Edits to a minibinder against an alphaproteobacterial NUDIX hydrolase

The target is a NUDIX hydrolase from Alphaproteobacteria, or possibly one domain of it. The site lies toward its C-terminal end, on a surface made of helices and adjoining loops. All structures and outcomes described here are computed by a model, and none is measured in an experiment.

Target sequence: MRLYPDRPWVGIGIVIHKDDDILLIKRAKPPYAGQWSLPGGAQDLGETIFQGAYREALEETNIKTTDHRLIDIVDSIHKDENDKIEYHYTLIEVSCLYKSGTLKAMDDASAAQWVPFTKIGNYGLRDETLRIITQSYLSRNASETEE

Starting binder sequence: SEETRRMIIELLQLIIEILYKFRVMARDRLMALRAEGASEEEVQRAEDRFEEIAKAMVRAIRALQREKARQ

Computed backbone of the complex, before any changes:
Amino acid sequence: MRLYPDRPWVGIGIVIHKDDDILLIKRAKPPYAGQWSLPGGAQDLGETIFQGAYREALEETNIKTTDHRLIDIVDSIHKDENDKIEYHYTLIEVSCLYKSGTLKAMDDASAAQWVPFTKIGNYGLRDETLRIITQSYLSRNASETEE
Amino acid sequence: SEETRRMIIELLQLIIEILYKFRVMARDRLMALRAEGASEEEVQRAEDRFEEIAKAMVRAIRALQREKARQ
């Protein structure tokens, strides 16, 4: 966790669609060990956001992804009791499709699961995560198709 | 007519927004029940309610997709 940074960090969150399922991972390490969330991590120096999304998905879940699209940009800014910036992430939320690979929880994931969109509420997801997944699902199922 | 089609699209978008809010409430109910150690039956009913609302949302999303694809 990057506390009291001298600049914002760029985080990448990834909604991976396979049919009507969404890929969720269970965090392996503190402070959020045991909590379900989207795959993701910090952007590496020298990579684009979409390259980072592809890399994080592969590293955490062994899944190769395609058709990456921006969902939203979310500012995550938290101040401590003394009004100092405790952490500051610019979160880039990316939608993509399953391309290939056999699902395997790896790296910072103790479990990984394809979850039907209708059952994601069983996983204790935060409001923002639920919103982002829904927005991605709308983009894939309600938007205009290929031009 | 194009005006009718646009009105249907707007109505479906509103329905999806409302269903999303109900789904958030259902998720909050589920989390509260789990936190207080509610019975397996109560938790299951709350899970089912979230799923029912989510299914309604999927139907509305599919209908919206069909309306947007019409020419």
């Amino acid at each position: 966790m990057r506390l009291y940074p001298d600049r914002p960090w760029v985080g990448i969150g990834i909604v991976i669609h396979k049919d009507d399922d969404i890929l969720l991972i269970k965090r392996a390490k503190p402070p959020y060990a045991g909590q379900w969330s989207l795959p993701g991590g910090a952007q590496d120096l020298g990579e684009t956001i979409f390259q980072g999304a592809y890399r994080e998905a592969l590293e955490e879940t062994n899944i190769k992804t395609t058709d990456h699209r921006l969902i939203d940009i979310v500012d995550s800014i938290h101040k401590d009791e003394n009004d100092k910036i405790e952490y500051h992430y610019t979160l880039i939320e990316v939608s993509c499709l399953y391309k290939s690979g056999t699902l395997k929880a790896m790296d910072d994931a103790s479990a990984a699961q394809w979850v039907p969109f209708t059952k994601i509420g069983n996983y204790g997801l935060r409001d923002e995560t639920l919103r982002i997944i829904t927005q991605s699902y709308l983009s894939r199922n309600a938007s205009e198709t290929e031009e | 007519s194009e005006e009718t089609r646009r009105m249907i699209i707007e109505l479906l978008q509103l329905i999806i927004e409302i269903l999303y809010k109900f789904r958030v409430m259902a998720r909050d109910r589920l989390m509260a029940l789990r936190a207080e150690g509610a019975s397996e039956e109560e938790v299951q009913r709350a899970e089912d309610r979230f799923e029912e609302i989510a299914k309604a949302m999927v139907r509305a999303i599919r209908a919206l997709q069909r309306e947007k694809a019409r020419q």

The binder has 71 residues and meets the site with two helices. Helix 1 lies along target residues N122, G124, L125, D127, L130 and T134. Helix 2 covers the target stretch from F117 to N122 and extends to Y137, L138, N141 and A142. Every edit is made on the binder, and each variant is built from and compared with the running best, which at first is the starting design.

M57→A, in helix 2, is predicted to be very harmful. The methionine rests against target F117, whereas the alanine variant cannot be placed on the target with confidence. A methyl group has little of methionine's reach, so the edit probably removes nonpolar cover from the aromatic ring.

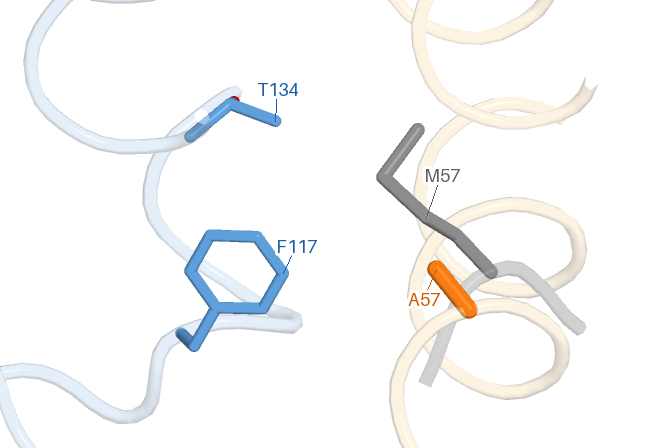
M57→A is shown near target F117 and T134, with the old side chain in gray, the new one in orange and target residues in blue. Throughout, dashed lines are the polar contacts of just the one model drawn; the discussion ignores those that don't recur across predictions.

With E51→R, also in helix 2, predicted binding is sharply reduced. The glutamate touches target T118 and K119, and no reliable complex is obtained with arginine. The edit turns a negative charge beside the target's lysine into a positive one, which makes repulsion a plausible cause.

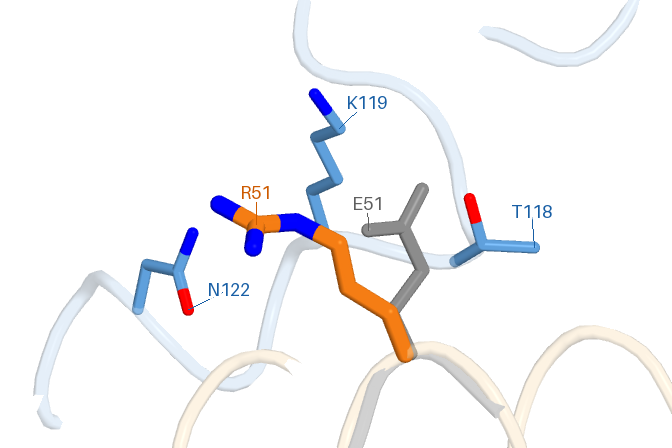
E51→R is shown with target T118, K119 and N122, the variant overlaid on the earlier design's pose.

R34→N, in helix 1, is predicted to be highly advantageous. The arginine lies against target N122 and hydrogen-bonds to its backbone, and the much shorter, neutral asparagine also forms a hydrogen bond with N122. New contacts appear elsewhere: binder L30 meets target G121 and N122, and binder R23 reaches target F117. The smaller side chain may let helix 1 settle closer to this part of the target. This variant becomes the running best.

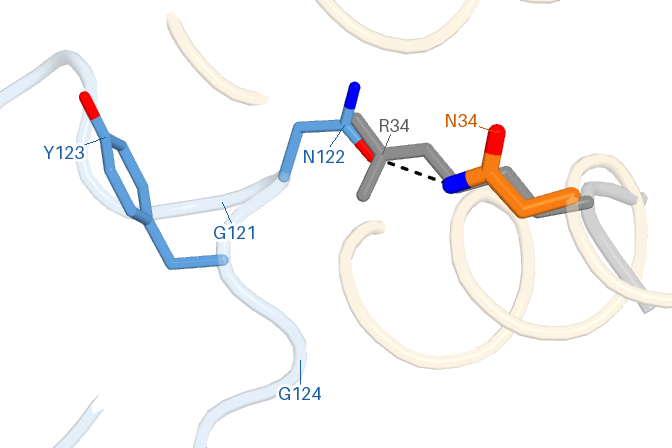
R34→N is shown beside target G121, N122, Y123 and G124.

Q13→E/Y20→W, a pair of edits in helix 1, is predicted to be severely damaging. Q13 has no persistent contact with the target, but Y20 lies against target L130, R131 and T134 and hydrogen-bonds to the backbone of R131. The variant has no dependable binding position. Tryptophan is bulkier and lacks the tyrosine hydroxyl, which makes it the likelier cause, although this pair alone cannot separate the edits.

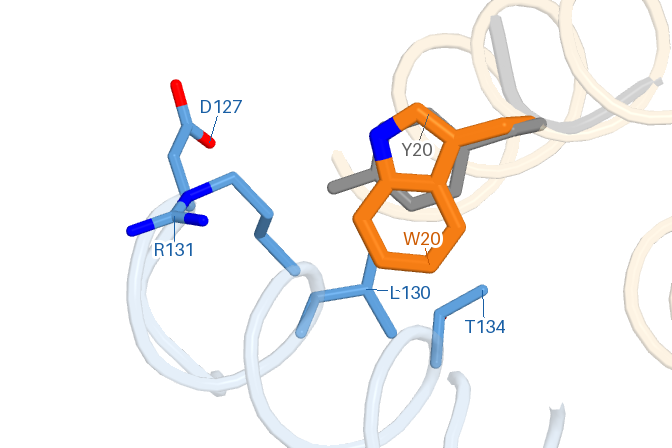
Y20→W is shown with target D127, L130, R131 and T134, the variant overlaid on the earlier design's pose.

For T4→I/Y20→W, predicted binding is again greatly reduced. T4, early in helix 1, makes no lasting target contact, and the model is unsure where the edited binder sits. A similar result with a different partner edit adds to the suspicion that tryptophan cannot stand in for Y20 against target R131 and T134.

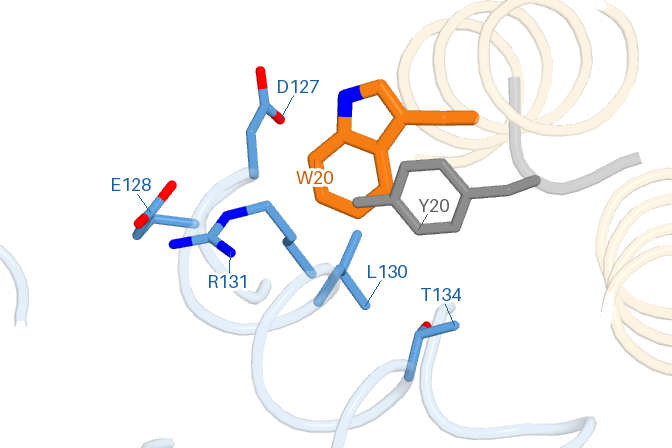
Y20→W is shown among target D127, E128, L130, R131 and T134.

Y20→W/R23→H is predicted to be strongly harmful. Here both edits fall at the interface, since R23, one helical turn from Y20, touches target F117 and L130 and hydrogen-bonds to T134. No trustworthy complex emerges. Because the tryptophan is present, the result says little about histidine itself.

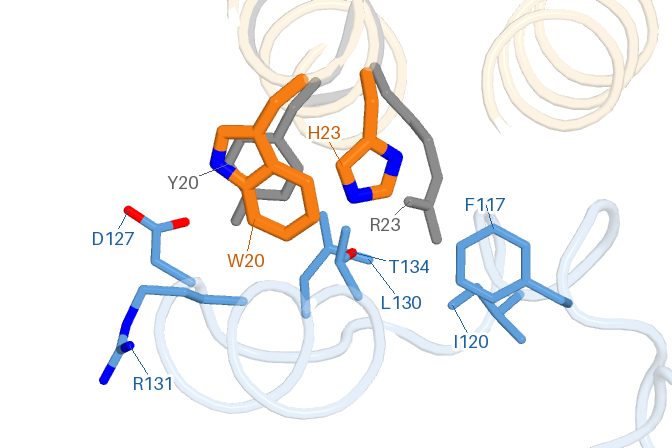
Y20→W/R23→H is shown with target F117, I120, D127, L130, R131 and T134, the variant overlaid on the earlier design's pose.

R23→H/L33→M, both in helix 1, is predicted to be harmful. Histidine keeps the contact with target F117 but loses the arginine's contact with L130 and its hydrogen bond to T134. Position 33 stays clear of the target with either side chain. Elsewhere, binder N34 loses its hydrogen bond to N122 and binder K55 leaves T118, while gains include a salt bridge from binder E51 to K119. The small, polar ring may give too little nonpolar surface to make up for the lost T134 bond.

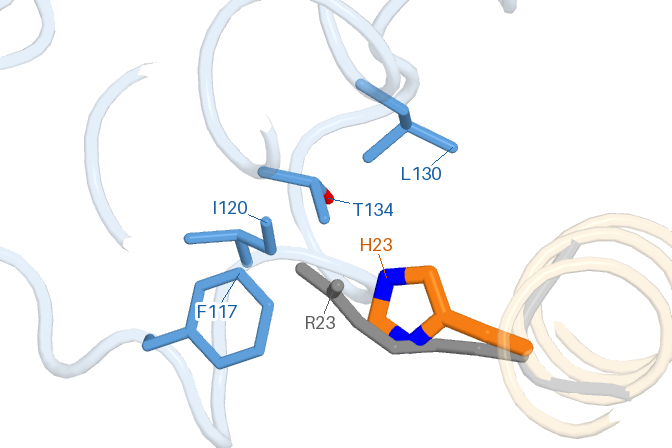
R23→H is shown near target F117, I120, L130 and T134.

L12→V/R23→H reduces predicted binding. Neither leucine nor valine at position 12, in helix 1, engages the target. Histidine now touches both target F117 and L130, yet the hydrogen bond to T134 is again absent, and binder E51 and K55 lose their contacts with K119 and T118. The shared histidine is the likely weakness of this variant and the previous one, though it is not tested alone.

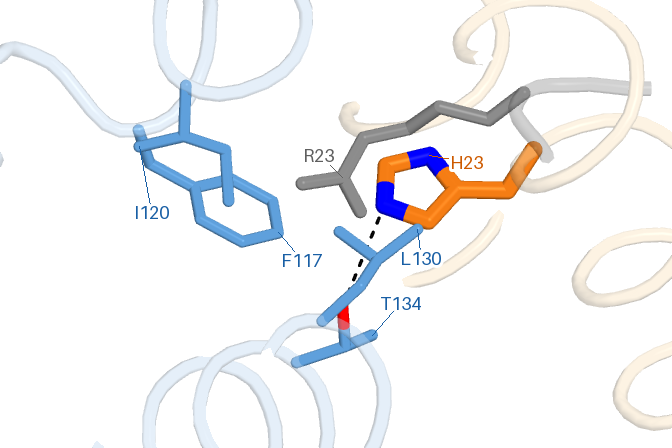
R23→H is shown with the side chains of target F117, I120, L130 and T134.

Y20→W by itself is predicted to be very damaging. In place of a tyrosine seated against target L130, R131 and T134, the model returns no convincing arrangement of the two proteins. The tryptophan is therefore sufficient to account for the large losses in the earlier pairs that contain it. Its fused rings may not fit against this target helix, or may be unable to reproduce the hydrogen bond to the R131 backbone.

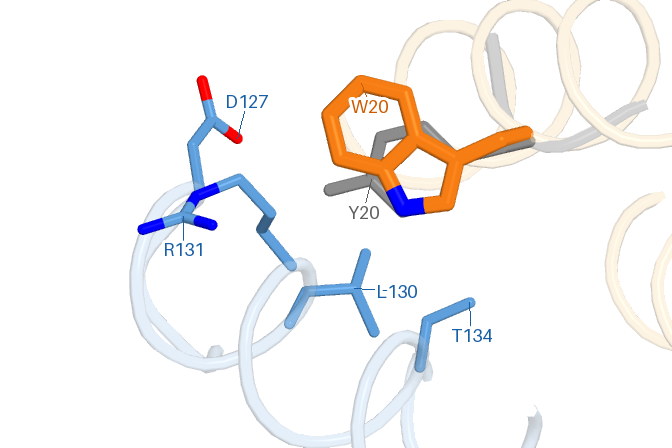
Y20→W is shown next to target D127, L130, R131 and T134.

With L30→I, in helix 1, predicted binding is essentially unchanged. Leucine rests on target G121 and N122, while isoleucine, which branches nearer the backbone, only grazes them. Binder M31 gains a contact with G124, but binder R23 leaves F117, and binder N34 and E47 lose hydrogen bonds to N122. These shifts appear to balance, and the edit is not carried forward here.

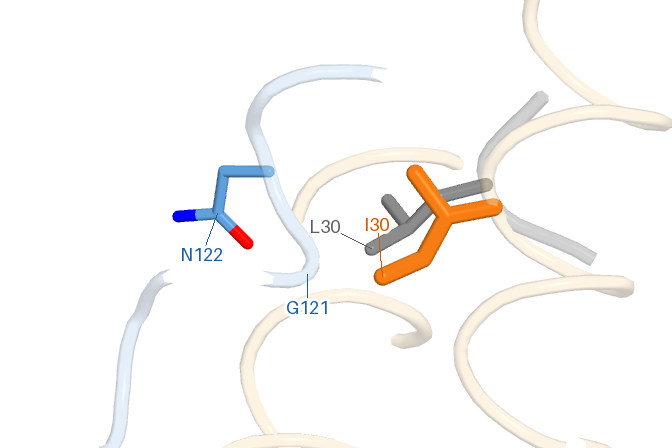
L30→I is shown beside target G121 and N122.

R23→F/A56→E is predicted to be helpful. Phenylalanine gives up the arginine's hydrogen bond to target T134, but keeps F117 and L130 and also reaches I120. These side chains form a hydrophobic patch, for which a nonpolar ring is a natural partner. Position 56, in helix 2, is away from the target before and after, so the phenylalanine is the more probable source of the gain, although neither edit is isolated.

Elsewhere in this variant, binder M31 meets G124, F50 meets K119 and Q65 hydrogen-bonds to the L138 backbone. Binder E51 draws away from T118 and K119, and N34 loses its bond to N122, which suggests that this bond is dispensable. Both edits join R34→N in the running best.

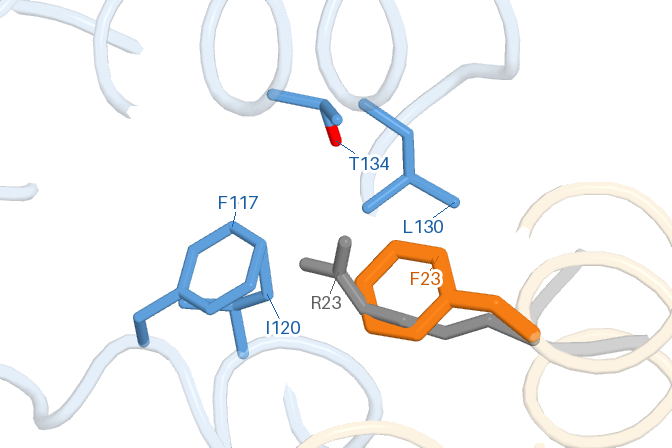
R23→F is shown with target F117, I120, L130 and T134.

Predicted binding is greatly reduced by F23→W/A54→R. F23 occupies the patch of target F117, I120 and L130, and A54, in helix 2, sits against target T118. Both replacements are larger, and the arginine also brings a charge to a spot that holds only a methyl group. The model cannot settle on a complex. Crowding is a reasonable explanation, but either edit could be responsible.

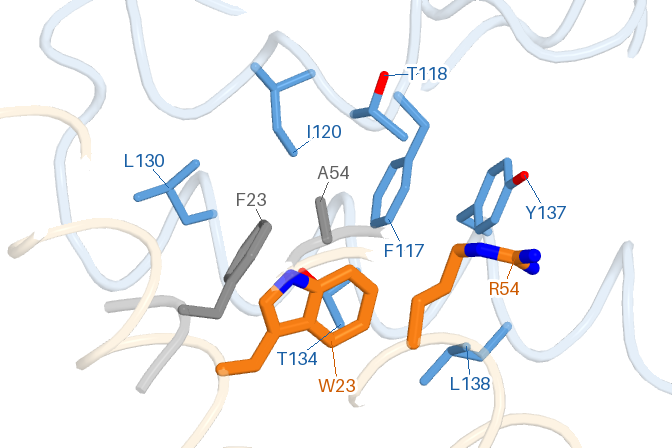
F23→W/A54→R is shown among target F117, T118, I120, L130, T134, Y137 and L138.

A54→P/V58→K, on successive turns of helix 2, is predicted to be extremely harmful. The alanine contacts target T118 and the valine contacts the rings of F117 and Y137, but the variant's position on the target is uncertain. Proline tends to disrupt a helix, and lysine replaces a compact hydrophobic group with a long, charged one. Either change could spoil the fit.

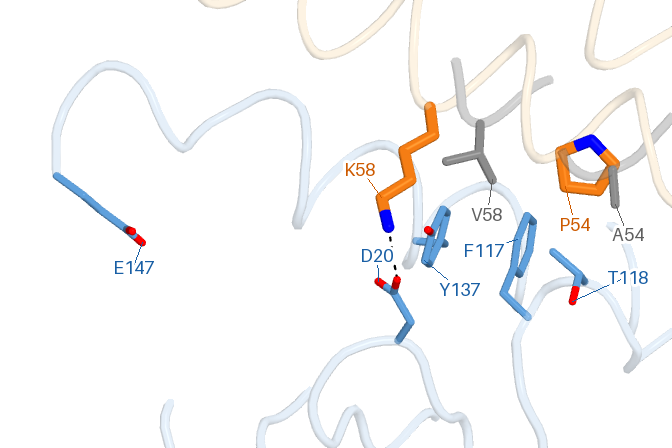
A54→P/V58→K is shown with target D20, F117, T118, Y137 and E147.

L30→I, now made on the design that carries F23 and E56, is predicted to be advantageous. In this background leucine contacts only target G121, and isoleucine lightly brushes G121 and N122. Binder E51 regains its contact with K119, and the losses that accompanied this edit earlier do not arise. The contacts at position 30 do not themselves explain the gain, but the result shows that an edit's effect can depend on the rest of the binder. I30 is carried into the running best.

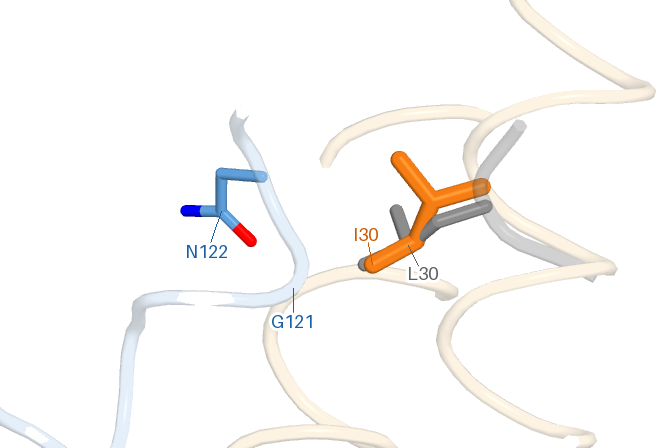
L30→I is shown near target G121 and N122.

F23→W/K55→M is predicted to be heavily damaging. Tryptophan touches the same target residues as phenylalanine, namely F117, I120 and L130, and position 55 in helix 2 only skims T118 as either lysine or methionine. The losses lie along helix 1, where binder Y20 no longer rests against R131, R27 leaves G121 and M31 leaves G124. This pattern suggests that the larger ring props the helix away from the target, although a contribution from M55 cannot be excluded.

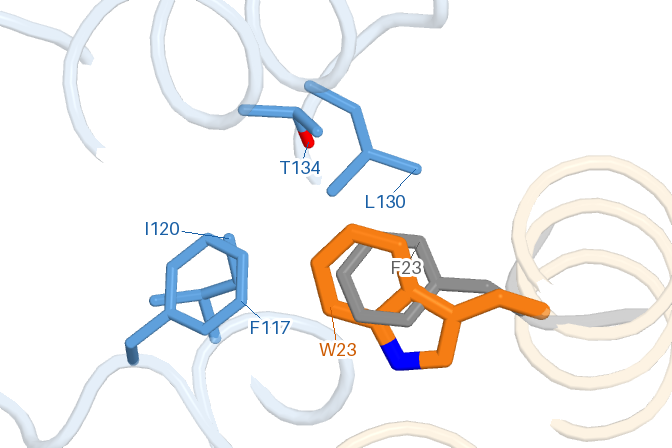
F23→W is shown against target F117, I120, L130 and T134.

When F50→Y is made in helix 2, predicted binding is reduced. Phenylalanine lies across target T118, K119, I120 and G121. Tyrosine adds a hydrogen bond to the G121 backbone but loses I120, and binder F23 loses I120 as well. Accommodating the hydroxyl seems to disturb the hydrophobic packing around that isoleucine, at a cost the new bond does not repay.

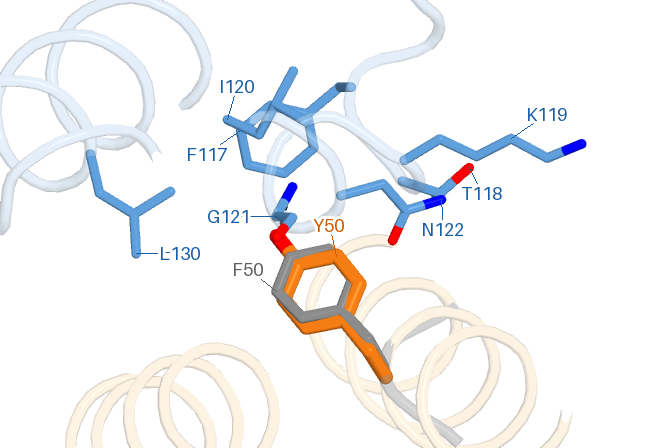
F50→Y is shown with target F117, T118, K119, I120, G121, N122 and L130.

Y20→L is predicted to be harmful. Tyrosine lies against target R131 and T134 and hydrogen-bonds to the R131 backbone, whereas leucine makes only a faint contact with T134. Binder R27 gains packing against D127, but binder Q65 loses its bond to the L138 backbone. Taken with the tryptophan results, this suggests that the position depends on tyrosine's particular size and hydroxyl, and that hydrophobicity alone is insufficient.

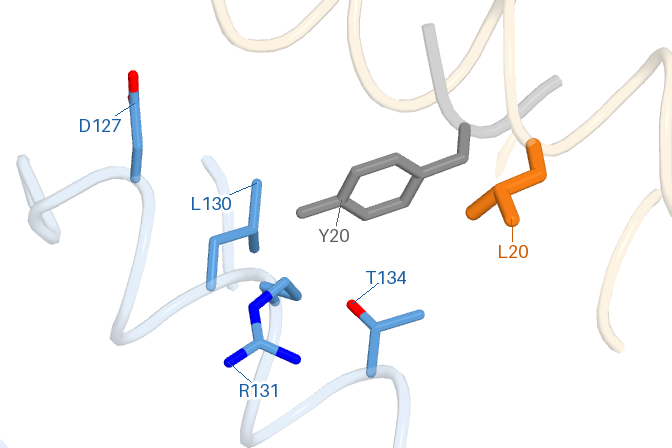
Y20→L is shown beside target D127, L130, R131 and T134.

R27→H/Q65→K is predicted to be tolerated, with little net change. In helix 1, histidine preserves the arginine's contacts with target G121 and L130 and its hydrogen bond to the L125 backbone, while the salt bridge to D127 becomes a hydrogen bond. In helix 2, lysine still touches target N141 but lacks the glutamine's bonds to the backbone of L138 and R140.

Elsewhere, binder E51 gains a contact with T118 and a salt bridge to K119, F50 trades T118 and K119 for L130, and Y20 loses its bond to R131. The gains and losses apparently offset one another, and the running best stays as it is.

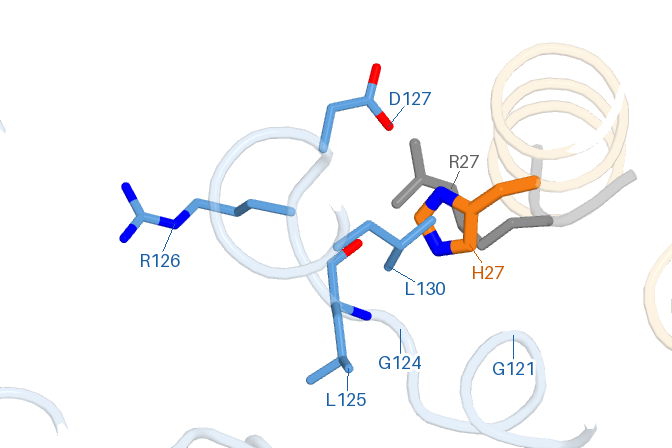
R27→H is shown with target G121, G124, L125, R126, D127 and L130.

The best design overall carries R23→F/L30→I/R34→N/A56→E. Its predicted binding is greatly improved over the starting design, and its interface is modelled with confidence.

Final binder sequence: SEETRRMIIELLQLIIEILYKFFVMARDRIMALNAEGASEEEVQRAEDRFEEIAKEMVRAIRALQREKARQ

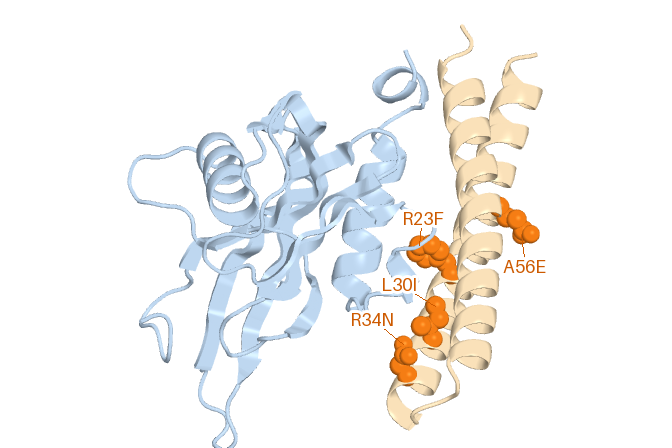
The whole final complex is shown with the target in pale blue, the binder in pale orange and the side chains that differ from the start as orange spheres.

For this target, the predictions favor a close-fitting hydrophobic cover over F117, I120, L130 and Y137. On the binder, that means phenylalanine at 23 and 50, a long nonpolar side chain such as methionine at 57, and nonpolar V58 and I61, with a small A54 against target T118. The evidence for positions 23, 54 and 58 comes from paired edits, and I61 is not varied.

Around that center, the predictions favor tyrosine at binder position 20 against target R131 and T134, a short asparagine at 34 near N122, and glutamate rather than arginine at 51 beside K119. Isoleucine at 30 is preferred once F23 and E56 are present. Positions 27 and 65 appear more flexible, accepting histidine and lysine together, with position 27 keeping its polar links to target D127 and the L125 backbone.

The predictions disfavor tryptophan or leucine at binder position 20, an added hydroxyl at 50, a positive charge at 51 and truncation to alanine at 57. On the less direct evidence of paired edits, they also disfavor histidine or tryptophan at 23, arginine or proline at 54, and lysine at 58.